# Changes to an antibody Fv against an ANTAR domain-containing protein

The target is an ANTAR domain-containing protein from Streptomyces longwoodensis.

Target sequence: MCLDWHGPRDTSLAGSRPERTGEASGRAITSRTTVERAIGVLIAVHGVTPTAGLEVLRDAARHTGTTLHAVAEAVIGQASGRAVPEPVRRELDAAAQRHKPGNPPGRPA

Starting Fv, with heavy (HC) and light (LC) chains each numbered sequentially: VH: EVQLVESGGGLVQPGGSLRLSCAASEIGFSKYYLRWVRQAPGKGLEWVSDINPYGQTNYADSVKGRFSISRDNSKNTMYLQMSDLRAEDTAVYYCARSILGDNQGMDVWGQGTTVTVSS VL: DIQMTQSPASLSASVGDRVTISCQASQDIFEELNWYQHKPGRAPKLLIFDATSLHTGVPSRFSGSGSGTHFTLTISSLQPEDIATYYCLQDFSYPWTFGGGTKVEIK

Predicted complex (target, then binder):
């Protein structure tokens, strides 16, 4: 299991992909993967929809004077236990509340 | 009407220093995201640096370690301290703003101040 | 760093023509793209933010489209006052990077 894990392909794993990501494609995928991972964290932690997740990140970037990429990195880092600057954390929480689904599942009518 | 006015440009020798100022004409400056963009002769626009309302700063690689951006909200003024100036820093320098909570577009620009680095 | 490639580098068109300018990002920048107009001797001016949103006060003949890696600025009916150089700018990730510009002239 390897030193490089990014991991050798194991042929017993259902042949996971017919094609590897190319180097130029890998950079574009990395940028999209960062934002997509951050959206996944917001879905899990705050219960927002995938579409709302992108808007939460953009909203927070606007209120903190930083970029969509930087806020996405901060969300991933926070989920991993890394410190996030207080203005960014505060604006993420506020933005998530503004985009939160109206009536969470299981709430009495 | 919001106006931004740059000043402090001039002729300077290589290795010299210069401080640019960007003064705003109205209240609300503390909510501005403030940015420097430059244009060298015959070239396109280049983002140089910015500072947000929380005092966090960013720099283009070409100016890191030589330029320092700051703001004084009591004077409605942003500054760019330029040190170790080089010929490639010759440009018209514009200041521009975005507003807290709005899109990141630079919706107000100054008319620019010229910096010439020449022996 | 994200490279922004504009095309064409320059163009000439007649008054009333539809003009389209392209901007290509070296990686996915979602909708984090601005368009600026820069007339000789003047400050740059914001036209479009978030790829498609028209800034207040900009004539409706300007429009932006695209997302991801390919974006366009369209002038539906070119006017004499539209002589300028047009720049795209990505604000997805630092450092912010402009395209090389497209100089628009009237025939």
């Amino acid at each position: 299991m390897c030193l490089d894990w990014h991991g050798p392909r194991d042929t017993s794993l259902a042949g996971s992909r017919p094609e590897r990501t190319g180097e130029a494609s890998g950079r574009a995928i990395t940028s999209r993967t960062t934002v997509e991972r951050a959206i996944g964290v917001l879905i899990a932690v705050h219960g927002v929809t995938p579409t709302a997740g992108l808007e939460v990140l953009r909203d927070a970037a606007r209120h903190t004077g930083t970029t969509l990429h930087a806020v996405a990195e901060a969300v991933i880092g926070q989920a991993s236990g890394r410190a996030v600057p207080e203005p960014v954390r505060r604006e993420l929480d506020a933005a998530a509340q503004r985009h939160k689904p109206g009536n969470p599942p299981g709430r009495p009518a | 009407e919001v106006q931004l006015v740059e000043s402090g440009g001039g002729l300077v020798q290589p290795g010299g220093s210069l401080r640019l100022s960007c003064a705003a004409s109205e209240i609300g400056f503390s909510k501005y995201y403030l940015r420097w963009v430059r244009q060298a002769p015959g070239k396109g626009l280049e983002w140089v640096s910015d500072i947000n309302p929380y005092g966090q700063t960013n720099y283009a690689d070409s100016v890191k370690g030589r330029f320092s951006i700051s703001r004084d909200n009591s004077k409605n003024t942003m500054y760019l301290q330029m040190s170790d100036l080089r010929a490639e820093d010759t440009a018209v320098y514009y200041c521009a703003r975005s507003i807290l909570g709005d899109n990141q577009g630079m919706d107000v620009w100054g008319q620019g101040t010229t910096v010439t680095v020449s022996s | 760093d994200i490279q922004m490639t504009q095309s064409p580098a320059s163009l000439s068109a007649s008054v009333g023509d539809r003009v389209t300018i392209s901007c290509q990002a070296s990686q996915d920048i979602f909708e984090e793209l601005n368009w600026y107009q820069h007339k000789p001797g003047r400050a740059p001016k914001l036209l479009i933010f978030d790829a498609t949103s028209l800034h207040t006060g900009v004539p409706s003949r300007f429009s932006g489209s695209g997302s991801g890696t390919h974006f366009t600025l369209t002038i539906s009916s070119l006017q004499p006052e539209d002589i300028a150089t047009y720049y795209c700018l990505q604000d997805f990730s630092y450092p912010w990077t402009f395209g090389g510009g497209t100089k628009v002239e009237i025939k």

Nothing here has been assayed: all structures and effects on binding are model predictions.

Mutant 1 is LC Y94W, in CDR-L3, where the tyrosine packs against target T67. On this prediction, the change would make binding stronger. The tryptophan lies against both T66 and T67, although HC Y33 and HC Y54 lose hydrogen bonds to the backbone of target R62 and H63, respectively. The larger ring probably helps by covering more of the target's loop. This mutant becomes the template.

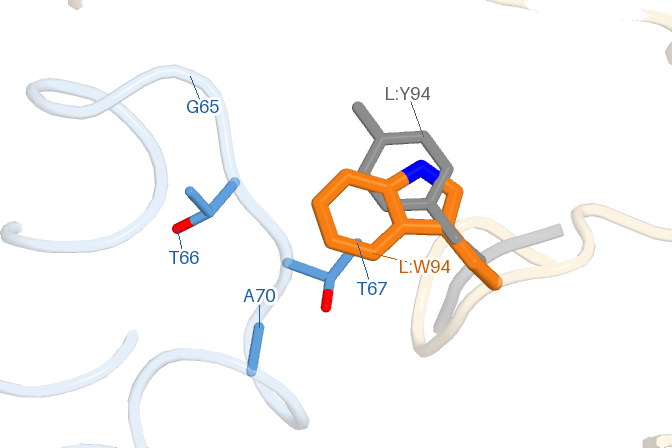
LC Y94W near target G65, T66, T67 and A70, with the old side chain in gray, the new one in orange and target residues in blue. The close-ups each come from a single predicted structure, whose polar contacts are dashed; the description keeps to bonds found in a majority of the models.

Mutant 2 is LC F30E, in CDR-L1, where the phenylalanine rests on target R32, V35, L54 and L68. The change sharply weakens predicted binding, and the template is kept. The model cannot place this mutant reliably, so its contacts are unknown. A carboxylate is probably a poor fit for this largely nonpolar patch, even with an arginine at its edge.

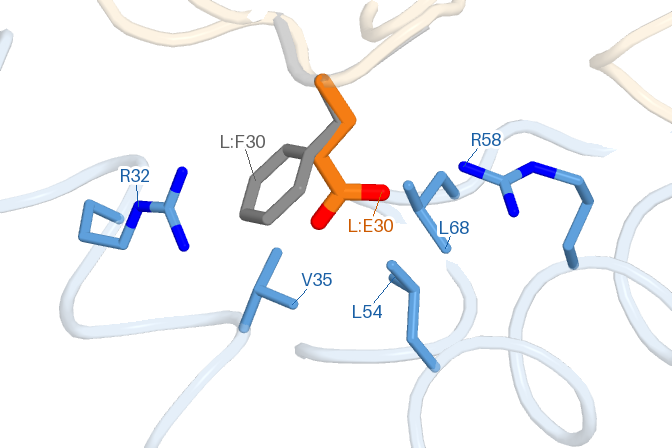
LC F30E, laid onto the template's pose, with target R32, V35, L54, R58 and L68.

Mutant 3 is LC D91S, in CDR-L3, where the aspartate only grazes target T67. Our model estimates that binding is essentially unchanged, so the template stays. Serine makes the same marginal contact, which suggests that the charge here contributes little.

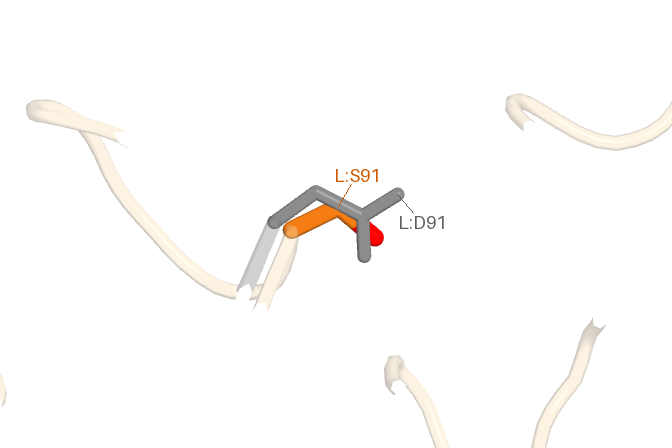
LC D91S, with no target residue close enough to be drawn.

Mutant 4 is LC F92H, also in CDR-L3. The phenylalanine packs against target S31, V35, L68 and H69, while its backbone hydrogen-bonds to T67 and to the backbone of H69. On this prediction, the change would make binding much weaker, and it is dropped. No dependable pose emerges. Histidine keeps a ring but brings polar nitrogens, which are likely costly to bury beside V35 and L68.

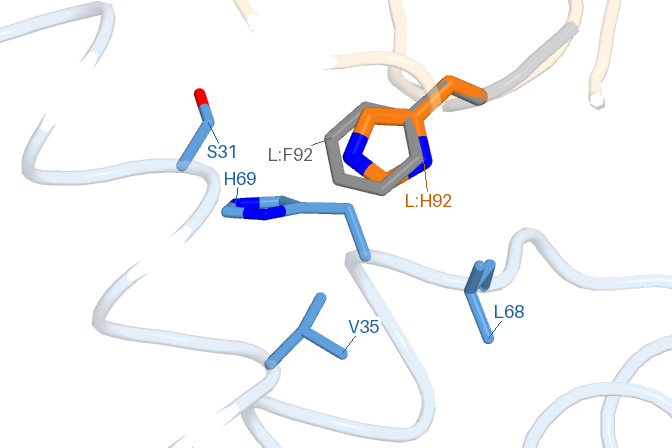
LC F92H, laid onto the template's pose, with target S31, V35, L68 and H69.

Mutant 5 is HC L100Q, in CDR-H3, where the leucine lies against target H63 and T64 at the end of a helix. The change leaves predicted binding about the same and is not adopted. Glutamine still packs on H63 and adds a hydrogen bond to its backbone. However, HC N52 loses its packing and hydrogen bond with target G65, and HC Y54 comes off T64. The gain and the losses may cancel.

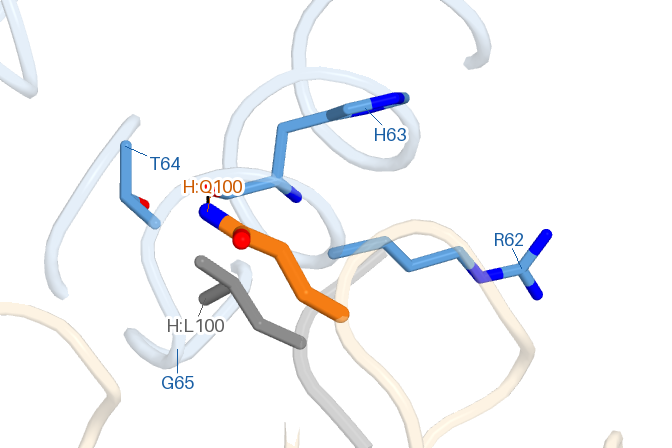
HC L100Q with target R62, H63, T64 and G65.

Mutant 6 is LC D50S, in CDR-L2, where the aspartate forms a salt bridge with target R62. Our model estimates no real difference in binding, and the template stands. Serine hydrogen-bonds to the same arginine, so a neutral polar partner appears to be enough.

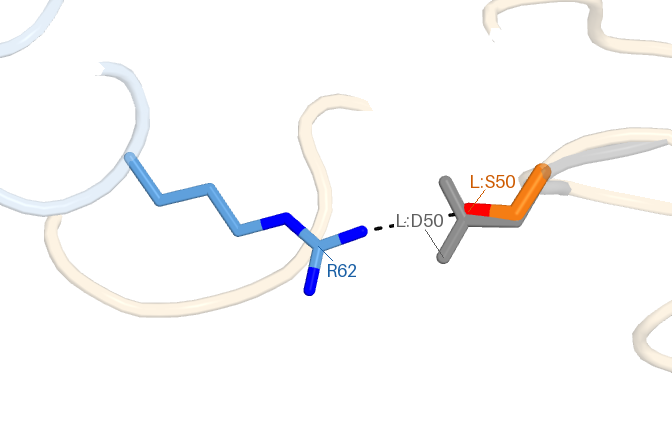
LC D50S beside target R62, with the template laid onto the mutant's pose.

Mutant 7 is HC D102T, in CDR-H3, where the aspartate makes only glancing contact with target R62. On this prediction, the change would make binding no different, so it is not kept. Threonine is just as peripheral, and HC N52 loses its hydrogen bond to the backbone of target G65. The negative charge seems dispensable here.

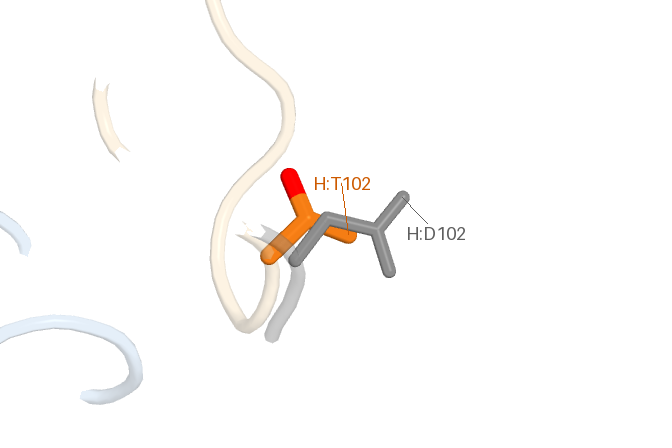
HC D102T, with no target residue near enough to show.

Mutant 8 is LC E32Y, in CDR-L1, where the glutamate forms a salt bridge with target R58 and packs against L68. The change greatly weakens modelled binding and is discarded. Tyrosine still touches L68, but the salt bridge is gone and the pose shifts. LC D28 loses its packing on target R32, LC F30 leaves L54, and HC N52 loses its hydrogen bond to G65. The missing charge, the added bulk or both could be responsible.

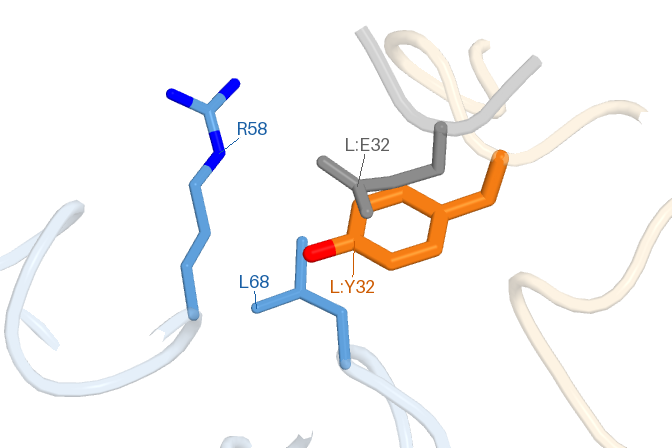
LC E32Y with target R58 and L68.

Mutant 9 is HC L100G, which removes the CDR-H3 side chain that lies on target H63 and T64. Our model estimates that this greatly diminishes binding, so the template keeps its leucine. Glycine barely reaches H63 and G65, and HC N52 loses its hold on G65. HC Y33 moves its hydrogen bond from the G65 backbone to that of T64 and packs there, while LC W94 picks up target A70. Since glutamine is tolerated, the position probably needs a side chain long enough to cover H63. Glycine may also loosen the loop.

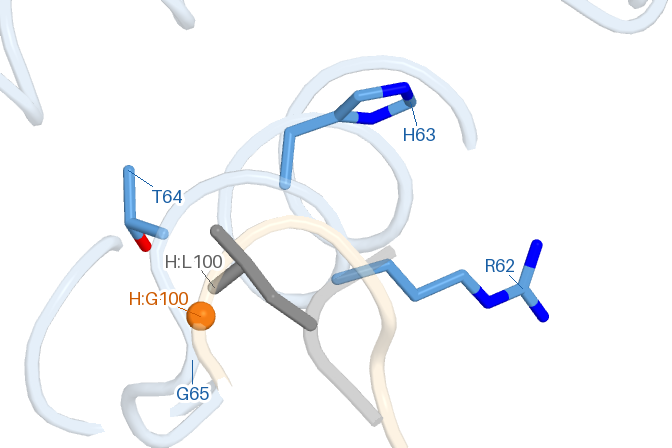
HC L100G with target R62, H63, T64 and G65.

Mutant 10 is LC W94F, replacing the CDR-L3 tryptophan that spans target T66 and T67. On this prediction, the change would make binding far weaker, and tryptophan stays. Phenylalanine reaches only T67. HC L100 also comes away from target H63 and T64, and HC N52 loses its hydrogen bond to G65, though HC N103 now packs on that glycine. Both smaller rings miss T66, which suggests that the reach of the indole matters.

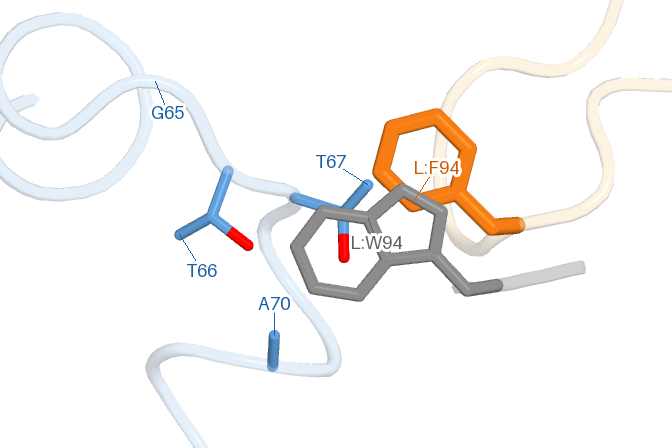
LC W94F with target G65, T66, T67 and A70.

Mutant 11 is LC F92L, at the CDR-L3 phenylalanine that touches target S31, V35, L68 and H69 and makes backbone hydrogen bonds to T67 and H69. The change leaves predicted binding much as it was, and the template is retained. Leucine keeps both hydrogen bonds and the packing on L68 and H69, but not on S31 or V35. LC F30 loses contact with L68, while HC Q104 and LC Q27 gain hydrogen bonds to the backbone of target A61 and S31, respectively. Set beside the histidine result, this suggests that nonpolar character matters more than a ring.

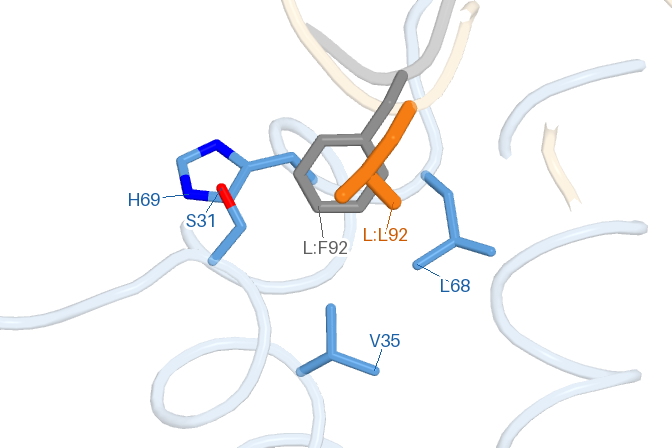
LC F92L with target S31, V35, L68 and H69.

Mutant 12 is HC D102N, at the CDR-H3 aspartate that just brushes target R62. Our model estimates a large drop in binding, and the change is set aside. Asparagine has no consistent contact with the target, and HC N52 stops packing on target G65. These contacts do not explain so large an effect. Nor does the loss of charge, since neutral threonine is tolerated.

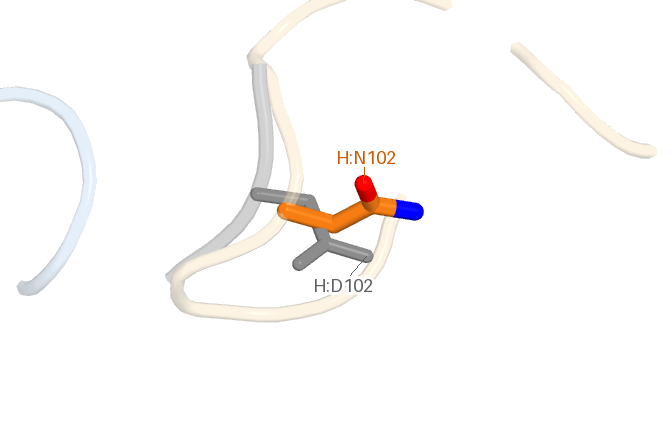
HC D102N, with no target residue within drawing range.

Mutant 13 is LC D50E, lengthening the CDR-L2 acid that pairs with target R62. On this prediction, the change would make binding about the same, so the template stays. Glutamate keeps the salt bridge and adds packing against target R58. With aspartate, serine and glutamate all comparable, this site seems to accept polar partners of varied length.

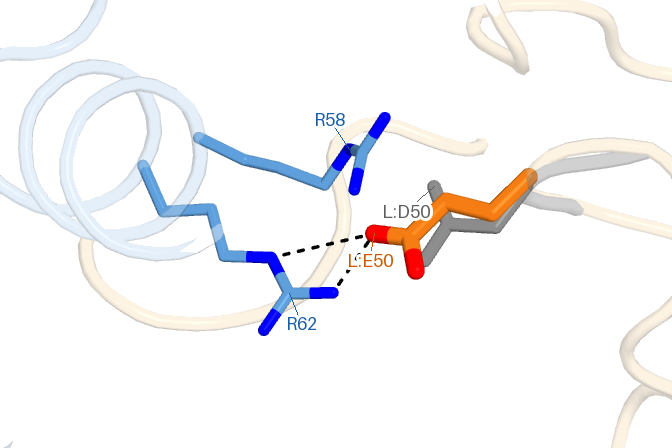
LC D50E with target R58 and R62, the template laid onto the mutant's pose.

Mutant 14 is HC Y33V, in CDR-H1, where the tyrosine packs on target G65 and hydrogen-bonds to its backbone. The change strengthens predicted binding. Valine hardly touches G65, but HC Y54 gains a hydrogen bond to target R90. One possible reading is that removing the bulky ring lets the neighboring CDR-H2 settle more favorably against the target. This mutant, HC Y33V + LC Y94W, becomes the template.

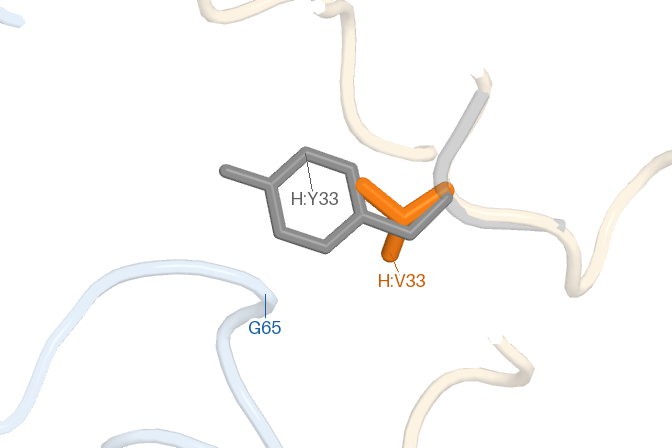
HC Y33V beside target G65, with the previous template laid onto the mutant's pose.

Mutant 15 is LC E31K, in CDR-L1, where the glutamate forms a salt bridge with target R58. Our model estimates that the charge reversal does not appreciably change binding, and it is not carried forward. Lysine has little contact with R58, while LC D50 gains a salt bridge to it. The nearby acid probably compensates.

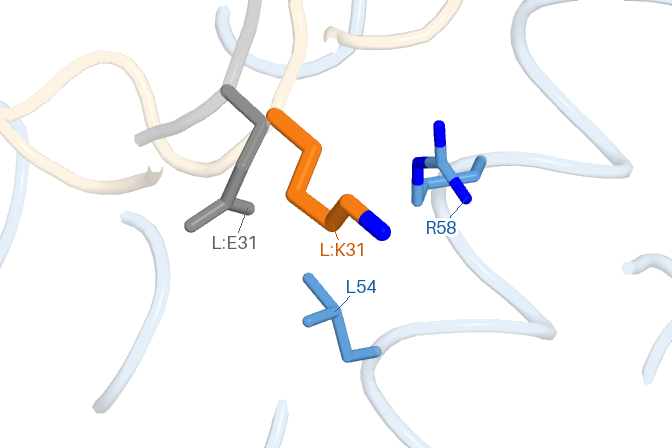
LC E31K with target L54 and R58.

Mutant 16 is LC F30Y, adding a hydroxyl to the CDR-L1 ring that sits on target R32, V35, L54 and L68. On this prediction, the change would make little difference to binding, and the template stands. Tyrosine keeps V35, L54 and L68 but not R32. LC D28 also loses its packing on R32 and its backbone hydrogen bond to target S31. Unlike glutamate, tyrosine still covers the nonpolar patch, which is likely what counts.

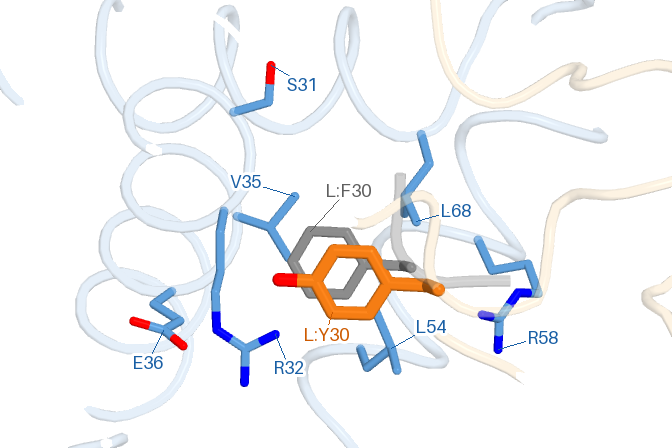
LC F30Y with target S31, R32, V35, E36, L54, R58 and L68.

Mutant 17 is HC D102H, again at the CDR-H3 aspartate on the fringe of target R62. The change leaves modelled binding essentially unchanged and is not adopted. Histidine makes the same faint contact. Its tolerance, like that of threonine, argues against a specific interaction here and leaves the asparagine result unexplained.

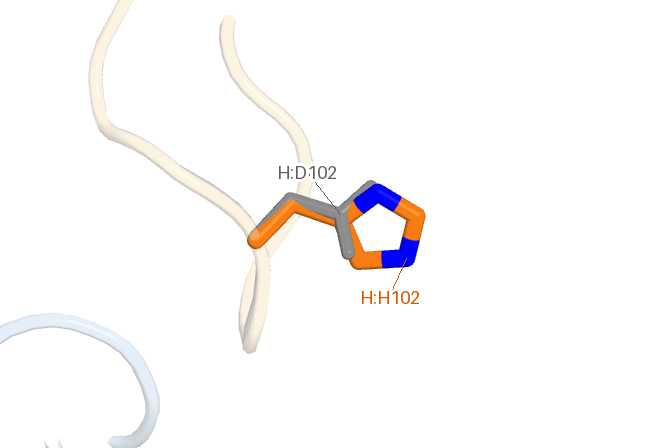
HC D102H, with no target residue close enough to appear.

Mutant 18 is HC Y54E, in CDR-H2, where the tyrosine packs against target T64 and P87 and hydrogen-bonds to R90. Our model estimates about the same binding, so the template is kept. Glutamate retains only the P87 contact and forms no salt bridge with R90, while LC Q27 gains a hydrogen bond to target S31. The R90 bond thus seems dispensable, and it may not be what accounts for the gain in mutant 14.

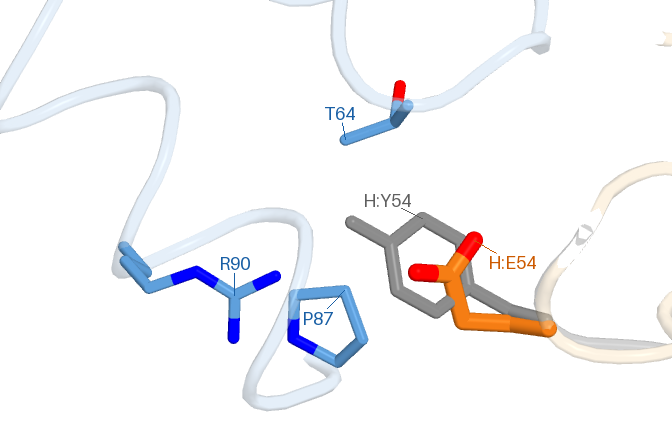
HC Y54E with target T64, P87 and R90, the template laid onto the mutant's pose.

The best design overall is mutant 14, HC Y33V + LC Y94W. It is predicted to bind far better than the starting Fv, and its interface is modelled with confidence.

Final sequence: VH: EVQLVESGGGLVQPGGSLRLSCAASEIGFSKYVLRWVRQAPGKGLEWVSDINPYGQTNYADSVKGRFSISRDNSKNTMYLQMSDLRAEDTAVYYCARSILGDNQGMDVWGQGTTVTVSS VL: DIQMTQSPASLSASVGDRVTISCQASQDIFEELNWYQHKPGRAPKLLIFDATSLHTGVPSRFSGSGSGTHFTLTISSLQPEDIATYYCLQDFSWPWTFGGGTKVEIK

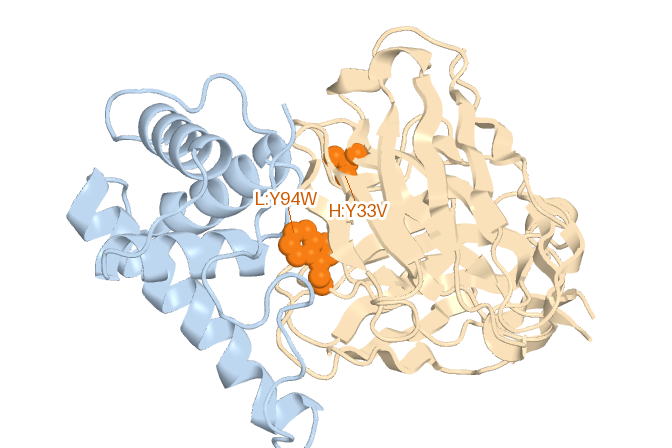
The whole final complex, with the target in pale blue, the Fv in pale orange and the side chains that differ from the start as orange spheres.

For this target, the predictions favor hydrophobic cover over the patch around V35, L54 and L68. Phenylalanine or tyrosine serves at LC 30, and phenylalanine or leucine at LC 92, whose backbone also bonds to target T67 and H69. Among the acids facing target R58 and R62, LC E32 looks the one to preserve, although only tyrosine has been tried in its place. LC 31 and LC 50 can each give up their negative charge singly.

Along the target's H63 to A70 stretch, the predictions favor tryptophan at LC 94, which covers T66, T67 and A70 in the final model. They also favor leucine or glutamine at HC 100 against H63, and the smaller valine over tyrosine at HC 33. HC N52, Q56, G101 and Q104 hydrogen-bond to the target's backbone, and LC D28 pairs with target R32, but these positions are untested. LC 91 accepts serine and HC 54 accepts glutamate with no predicted gain.

The predictions argue against glutamate at LC 30, histidine at LC 92, tyrosine at LC 32, phenylalanine at LC 94 and glycine at HC 100. They also disfavor asparagine at HC 102, for reasons the contacts do not reveal.